Methionine is the signature residue of this site on a DUF3617 domain-containing protein from Erythrobacter. Its flexible, oily side chain turns up in the helices, strands and loops that face our 63-residue minibinder.

Target sequence: MKAWLIGGALSAALVIGGIASNAQIDPGDRPMAGQYRATTTFLSIDMPGAPPEMAGMMSQMMSNSITYCLTEAEIAEGYRAITDRSTRDAQDCTYERFDYSSGKIDAVIECRVDGQNMRMEMTGTGGATSSDITMTMIGDFGMGDGSMKLRSQHERIGECG

Starting binder: MSEEERELLEKIARKGILREIAEKYRKKLSKAHNPVSIYRIFREALEDYRRRMAEFEEELDRL

Predicted complex (target, then binder):
Amino acid sequence: MKAWLIGGALSAALVIGGIASNAQIDPGDRPMAGQYRATTTFLSIDMPGAPPEMAGMMSQMMSNSITYCLTEAEIAEGYRAITDRSTRDAQDCTYERFDYSSGKIDAVIECRVDGQNMRMEMTGTGGATSSDITMTMIGDFGMGDGSMKLRSQHERIGECG
Amino acid sequence: MSEEERELLEKIARKGILREIAEKYRKKLSKAHNPVSIYRIFREALEDYRRRMAEFEEELDRL
């Protein structure tokens, strides 16, 4: 409920109860800013009609890693600073769920990719200097829904330079 | 054509088509680092594979 009125008119007890847990991003619950290496690994594809050899063949052609700078401004968003990078090439993405506690990541994101819906389910771990996330990407591959599973690992390798 | 001959021809075609797909998509995949880009390329490659296999099956039906 948005506050639409003058300050001080209502007691703090009505300040939209239940906000304590959703307002706090502790400094210890975010990645450190710095230079990172991100490595993406193909795990599997699950859909009818796909030839069994295709996944292995395609994965052998994938590049292994890139580097990027994670800024102080970006880490103010908490661990979304890392998970947001997985959806940068998609259109309109919305978190359906984002849970990060005790180093465990559990998120669901709905995106548009070339005019079609894609659901990305993330599970894994994330600390101050590293993360290891399994992503299941679900969408229509021409014969109904299928899925692709990837592993994304980010590791801090120094300061941005 | 016997069922056995057709099955053999289909196995041979699948191997050739998969090699063509690998050649066609190699550069795109070698440059793809973002999960969404990888997803898009795999979807495109799978559709391309299905199209080529369908064309092959139509040719077999005309024999």

Every structure and verdict here is a computed prediction, untested at the bench. Each mutant is built on the reference, the best design so far, and compared with it. Mutations are always in the binder, and the residues they contact are the target's.

## Asn34 and Arg40

Asn34 hydrogen-bonds to the target's Arg85 backbone, and Arg40 forms a salt bridge with Asp114. What's your call on Asn34 to Glu plus Arg40 to Gln: keep, cut or indifferent?

Cut; predicted binding is far worse. Glu34 has no steady partner, Gln40 only grazes Val113, and the binder shifts. Losing a positive charge and adding a negative one near target aspartates probably hurts.

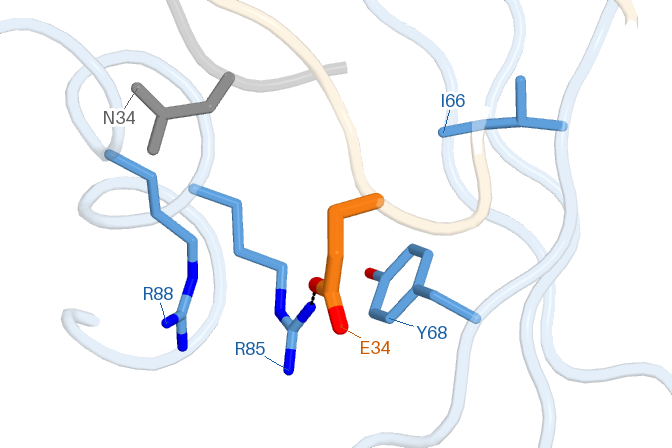
Asn34 to Glu near Arg85 and Arg88, with the old binder overlaid on the new pose: old side chain gray, new orange, target residues blue. Here and below, any dashes link polar atoms that lie close in one sampled model; the text goes by what most predictions agree on, which may be fewer bonds.

## Lys15 and Pro35

Lys15 has no steady contact, while Pro35 rests against the target's Ser86, Met135 and Met137. Could Lys15 to Glu with Pro35 to Asn cost some grip?

No, the modelled grip stays about the same. Asn35 hydrogen-bonds to Ser86, but Glu15 sits near the target's like-charged Glu53, so the effects may cancel.

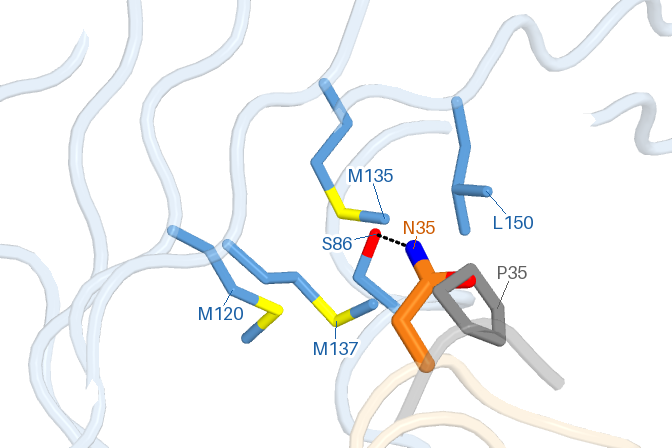
Pro35 to Asn beside target Ser86, Met135 and Met137.

## Arg14 and Ser30

Arg14 brushes the target's Pro51 and Glu53, and Ser30 shares a backbone hydrogen bond with Met61. Does Arg14 to Thr with Ser30 to Arg hold the target more firmly?

No, about as firmly, by prediction. Thr14 settles against Pro51, while Arg30 loses the backbone bond, apparently a minor trade.

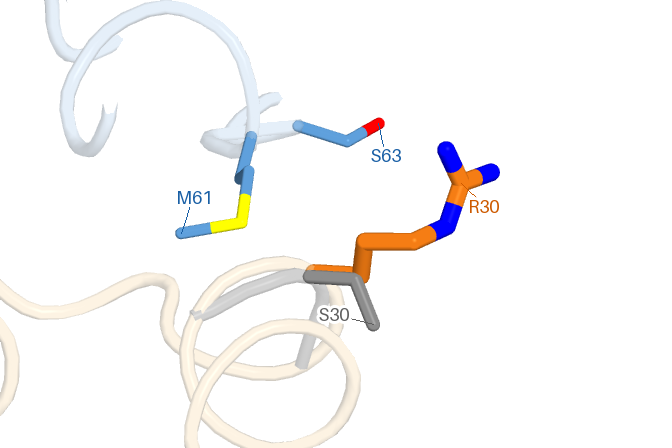
Ser30 to Arg near target Met61 and Ser63.

## Arg26 and Leu46

Arg26 leans on the target's Met61, and Leu46 on Met47, Ala50, Met54 and Phe141. Would you keep Arg26 to Tyr plus Leu46 to Asn?

It makes little difference; predicted binding is flat. Tyr26 skims Gln60. Asn46 hydrogen-bonds to the Phe141 backbone and meets Gly142 and Met143, perhaps compensating for lost oily contact.

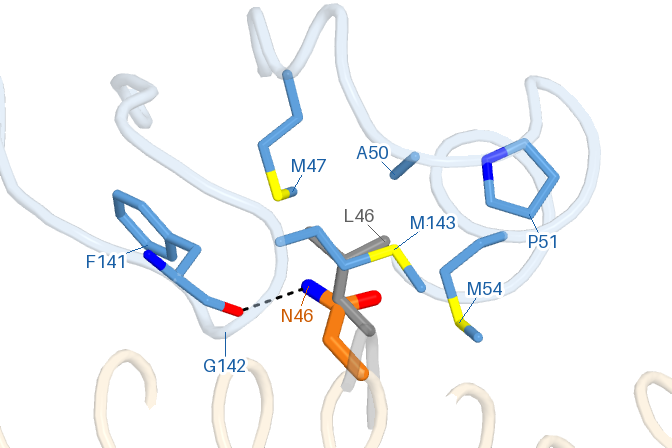
Leu46 to Asn among target Met54, Phe141, Gly142 and Met143.

## Ser30 and Val36

Ser30 bonds to the target's Met61 backbone, and Val36 touches Asp89, Ala90 and Val113. Could Ser30 to Ala with Val36 to Lys loosen the grip?

Yes, the predicted grip loosens. Ala30 just reaches Asn64, Lys36 loses Asp89, and the binder's Asn34 and Arg40 lose hydrogen bonds to target backbone. A long, charged lysine may disturb its neighbours.

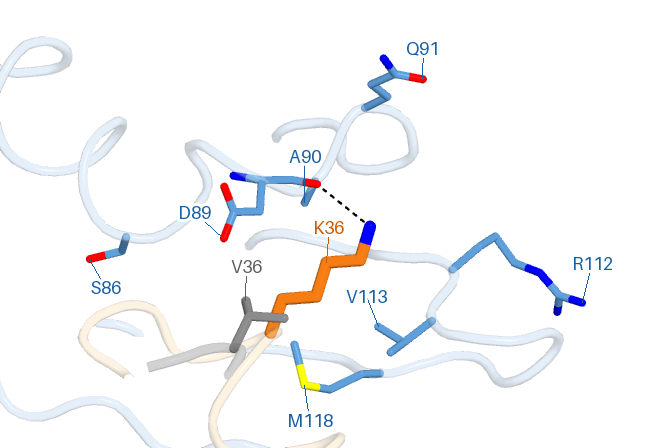
Val36 to Lys beside target Asp89, Ala90 and Val113.

## Ala22 and Leu29

Ala22 lies against the target's Met57 and Met61, and Leu29 against Met58, Met61 and Met62. Is the hold firmer with Ala22 to Gly and Leu29 to Gln?

No, it is predicted to be weaker. Gly22 makes little contact, and Gln29 gains hydrogen bonds but leaves Met58 and Met62. A polar amide probably suits these methionines poorly, and glycine may loosen the helix.

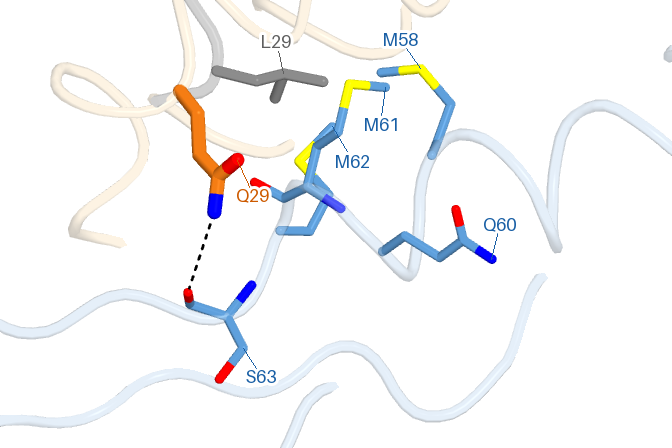
Leu29 to Gln facing target Met58, Met61 and Met62.

## Leu18, Ile21 and Leu29

Leu18 covers the target's Pro51, Glu53, Met54 and Met57, Ile21 grazes Met57 and Met58, and Leu29 meets Met58, Met61 and Met62. Keep or cut Leu18 to Ala, Ile21 to Val and Leu29 to Met?

Keep; predicted binding improves, and this becomes the reference. Ala18 and Val21 rest on Met57, while Met29 retains leucine's partners and adds a backbone hydrogen bond to Asn64. The first helix may seat better, though no single mutation can claim the credit.

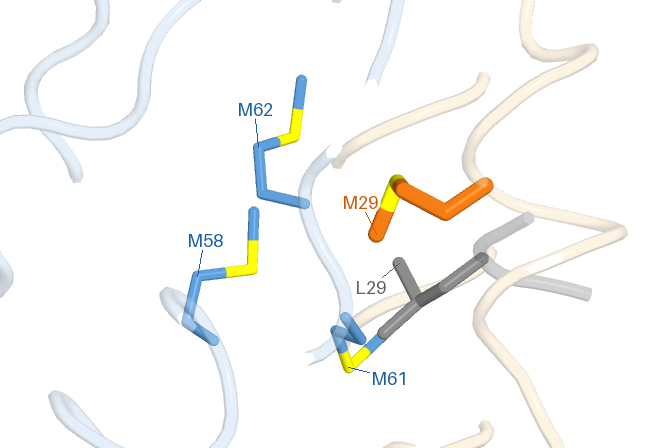
Leu29 to Met facing target Met58, Met61 and Met62.

## Pro35 and Arg43

Pro35 touches the target's Ser86, Met135 and Met137, and Arg43 lies on Phe141. Could Pro35 to Ala with Arg43 to Met weaken the hold?

No, the computed hold is much as before. Ala35 adds a backbone bond to Ser86, and Met43 still covers Phe141, suggesting that this contact needs no charge.

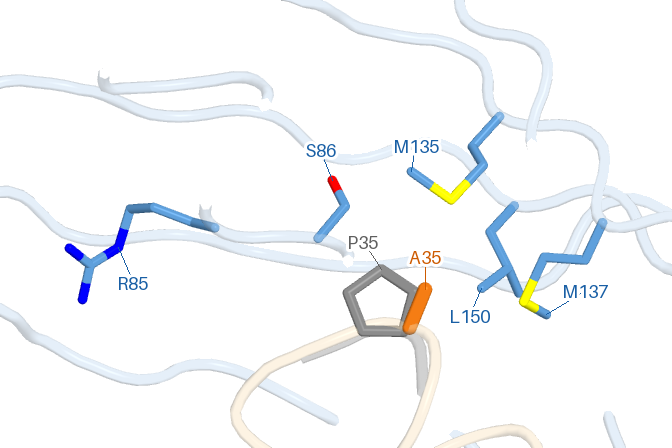
Pro35 to Ala beside target Ser86, Met135 and Met137.

## Leu46 and Tyr49

Leu46 now touches the target's Met54 and Met143, and Tyr49 covers Pro51, Met54 and Met57. Do Leu46 to Ile and Tyr49 to Phe leave the target more firmly bound?

Yes, more firmly in the model, and both join the reference. Ile46 additionally reaches Met47 and Met58, while Phe49 keeps tyrosine's partners. Together, different branching and a ring without a hydroxyl seem to suit this oily patch.

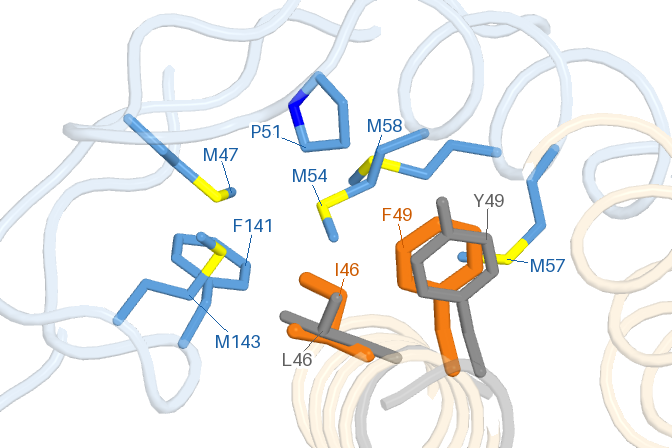
Leu46 to Ile and Tyr49 to Phe among target Met47, Pro51, Met54, Met57 and Met58.

## Arg26 and Arg40

Arg26 now only skims the target around Met61, while Arg40 touches Val113 and pairs with Asp114. What's your verdict on Arg26 to Tyr plus Arg40 to Ser?

Cut; predicted binding falls sharply. Tyr26 rests on Met61, and Ser40 replaces the salt bridge with a hydrogen bond. Tyr26 is tolerated in an earlier mutant, so losing Arg40 is the likelier cause.

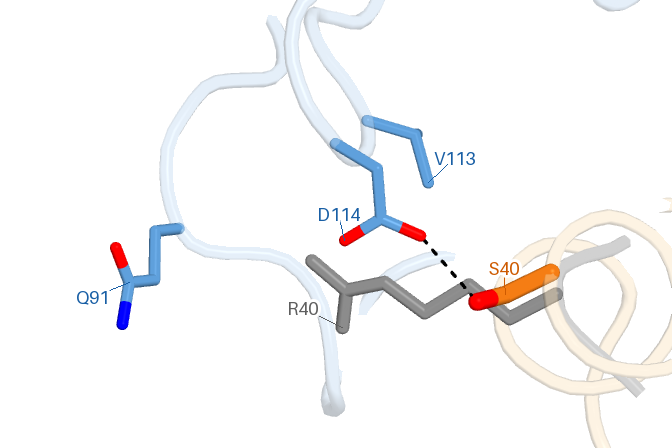
Arg40 to Ser beside target Val113 and Asp114.

## Arg26 and Phe42

Arg26 is peripheral, but Phe42 nestles among the target's Met58, Met61, Met62, Phe141 and Met148. Could Arg26 to Gln with Phe42 to Met cost some grip?

No, the expected grip holds steady. Gln26 bonds to the Gln60 backbone, and Met42 keeps most of the ring's partners and adds Leu150, apparently an adequate oily substitute.

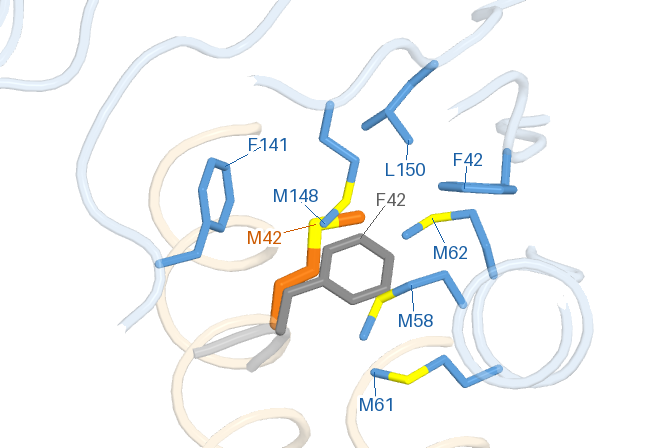
Binder Phe42 to Met among target Met58, Met62, Phe141, Met148 and Leu150.

## Arg26 and Phe49

Arg26 brushes the target near Gln60, and Phe49 covers Pro51, Met54 and Met57. Would Arg26 to His with Phe49 to Lys bind more firmly?

No, far less firmly, by prediction. His26 makes scant contact, Lys49 keeps only Pro51, and the binder shifts. A charged side chain is probably poor cover for the methionines.

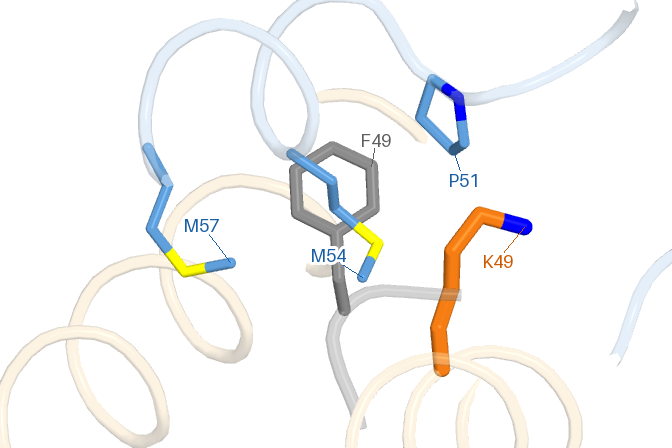
Phe49 to Lys near target Pro51, Met54 and Met57.

## Arg26 and Tyr39

Arg26 hardly engages the target, whereas Tyr39 sits among Val113, Met118, Met137 and Phe141 and hydrogen-bonds to the Asp140 backbone. Are Arg26 to Ala and Tyr39 to Phe worth keeping?

It's a toss-up; computed binding is flat, so the reference stands. Ala26 grazes Met61, and Phe39 loses Asp140 but retains the oily contacts. The ring seems to matter more than its hydroxyl.

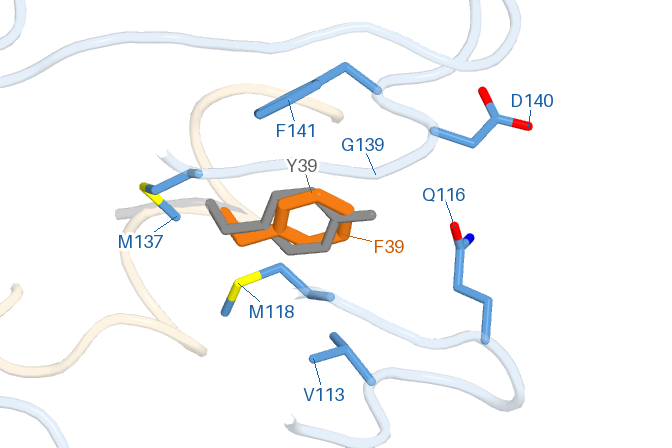
Tyr39 to Phe among target Val113, Met118, Met137, Asp140 and Phe141.

## Ala18 and Ile46

Ala18 touches the target's Glu53, and Ile46 meets Met47, Met54, Met58 and Met143. Might Ala18 to Ser with Ile46 to Met loosen the grip?

Yes, the modelled grip loosens greatly. Ser18 stays on Glu53, but Met46 trades Met47 and Met58 for Ala50 and Gly142, and the pose moves. Side-chain shape at 46 may matter, though serine could share the blame.

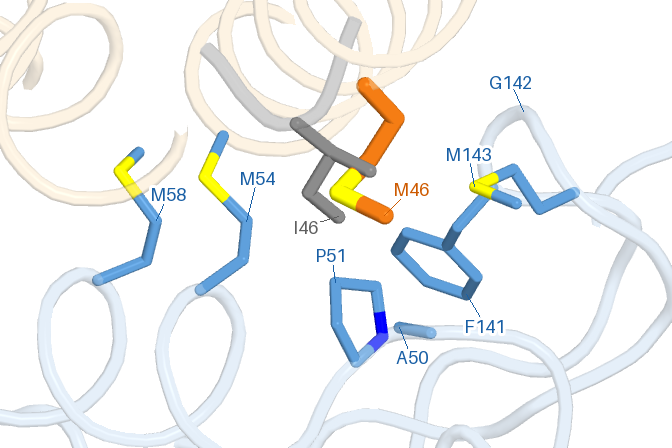
Ile46 to Met among target Ala50, Met54, Gly142 and Met143.

## Ala22 and Val36

Ala22 contacts the target's Met57 and Gln60, and Val36 contacts Ala90, Cys111 and Val113. Do Ala22 to Gly and Val36 to Ser give a firmer hold?

No, the predicted hold is about equal. Gly22 makes only light contact, while Ser36 finds a hydrogen bond to Asp92 that may offset the lost packing.

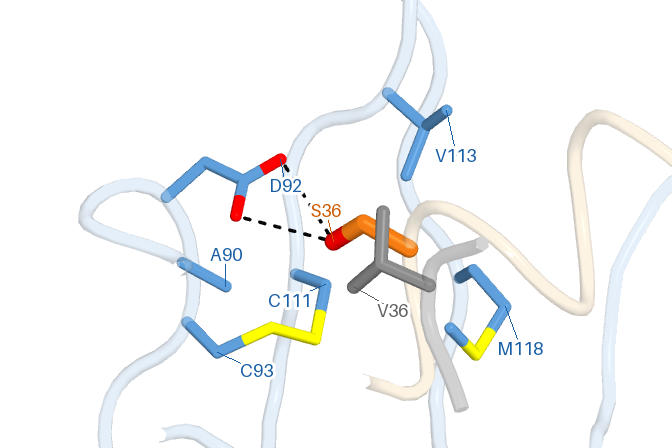
Val36 to Ser near target Ala90, Asp92 and Val113.

## Ser30, Phe42 and Phe49

Ser30's backbone bonds to the target's Asn64, Phe42 sits between Phe141 and a methionine cluster, and Phe49 covers Pro51, Met54 and Met57. Keep or cut Ser30 to Met, Phe42 to Met and Phe49 to Leu?

Cut; predicted binding worsens. Met30 rests on Asn64, Met42 holds only Phe141 and Met148, and Leu49 loses Pro51. Since Met42 is tolerated earlier, the missing ring at 49 is a plausible suspect.

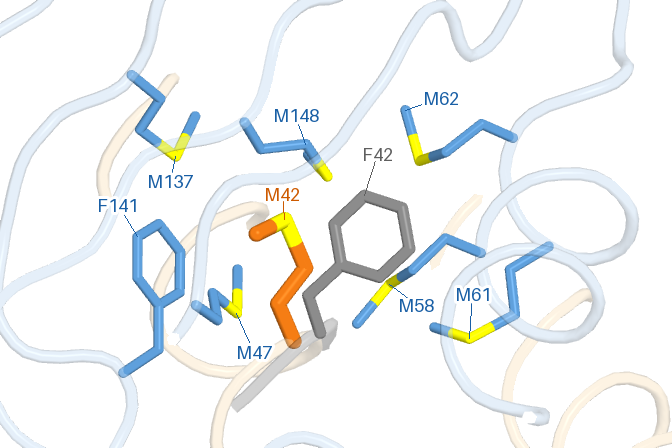
Phe42 to Met among target Met58, Met62, Phe141 and Met148.

## Pro35 and Phe42

Pro35 touches the target's Ser86, Met120 and Met137, and Phe42 spans Met58, Met61, Met62, Phe141 and Met148. Could Pro35 to Asn with Phe42 to Ala cost some grip?

No, the predicted grip tightens, making this the reference. Asn35 hydrogen-bonds to Ser86 through backbone and side chain and adds Met135, while Ala42 keeps just Phe141 and Met148. The new bonds may help, but Asn35 brings no gain earlier alongside Glu15, and the contacts don't explain why the ring is dispensable.

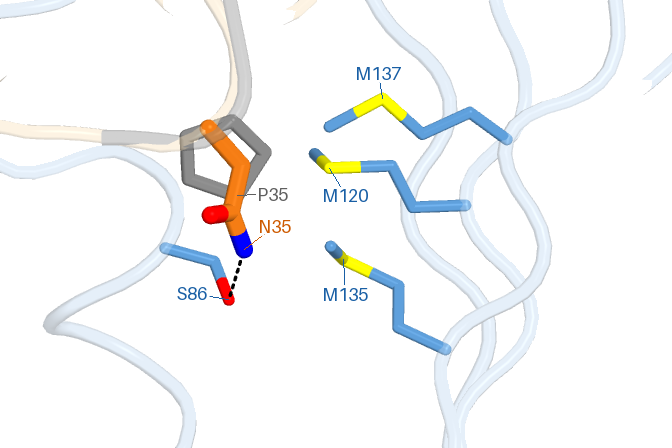
Pro35 to Asn beside target Ser86, Met120, Met135 and Met137.

## Ala18 and Ile46 again

Ala18 meets the target's Glu53 and Met57, and Ile46 meets Met47, Met54, Phe141 and Met143. Is the target held more firmly after Ala18 to Met and Ile46 to Pro?

No, far less firmly in the model. Met18 keeps the same partners and Pro46 most of them, so contacts explain little. Proline lacks a backbone amide hydrogen and probably distorts the middle of this helix.

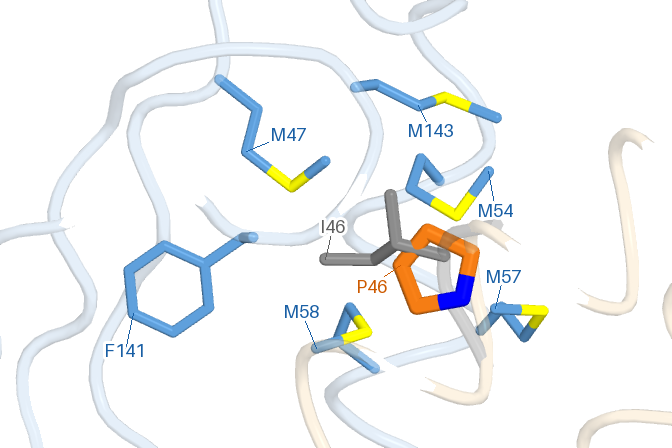
Ile46 to Pro among target Met47, Met54, Met58 and Met143.

## What the target wants

The best design carries Leu18 to Ala, Ile21 to Val, Leu29 to Met, Pro35 to Asn, Phe42 to Ala, Leu46 to Ile and Tyr49 to Phe. Its interface is confidently modelled and predicted to be far better than the starting one.

Final binder: MSEEERELLEKIARKGIAREVAEKYRKKMSKAHNNVSIYRIAREAIEDFRRRMAEFEEELDRL

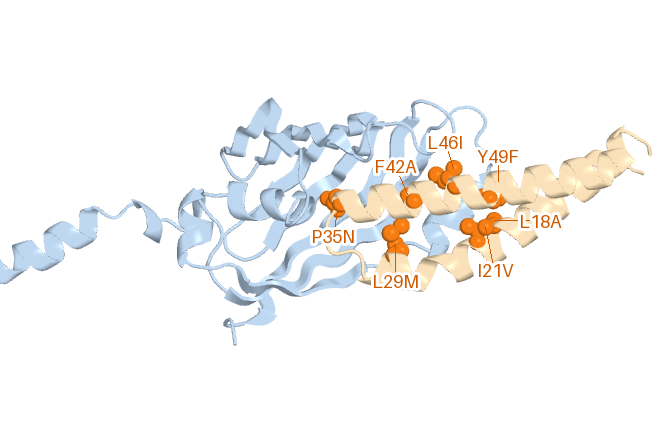
The final complex, with the target pale blue, the binder pale orange and side chains that differ from the start as orange spheres.

Because the mutations come in groups, lessons about single positions are inferences. The predictions favor nonpolar cover for the target's methionines: small residues at binder positions 18 and 21, methionine at 29, and aromatic rings at 39 and 49. Isoleucine is favored at 46, although asparagine is tolerated, and alanine is enough at 42.

They also favor well-placed polar partners, above all the binder's Arg40 against target Asp114, and possibly Asn35 against target Ser86. Binder position 26 accepts varied side chains. The changes to avoid, on these predictions, are losing Arg40, putting lysine at 36 or 49, glutamine at 29, and methionine or proline at 46.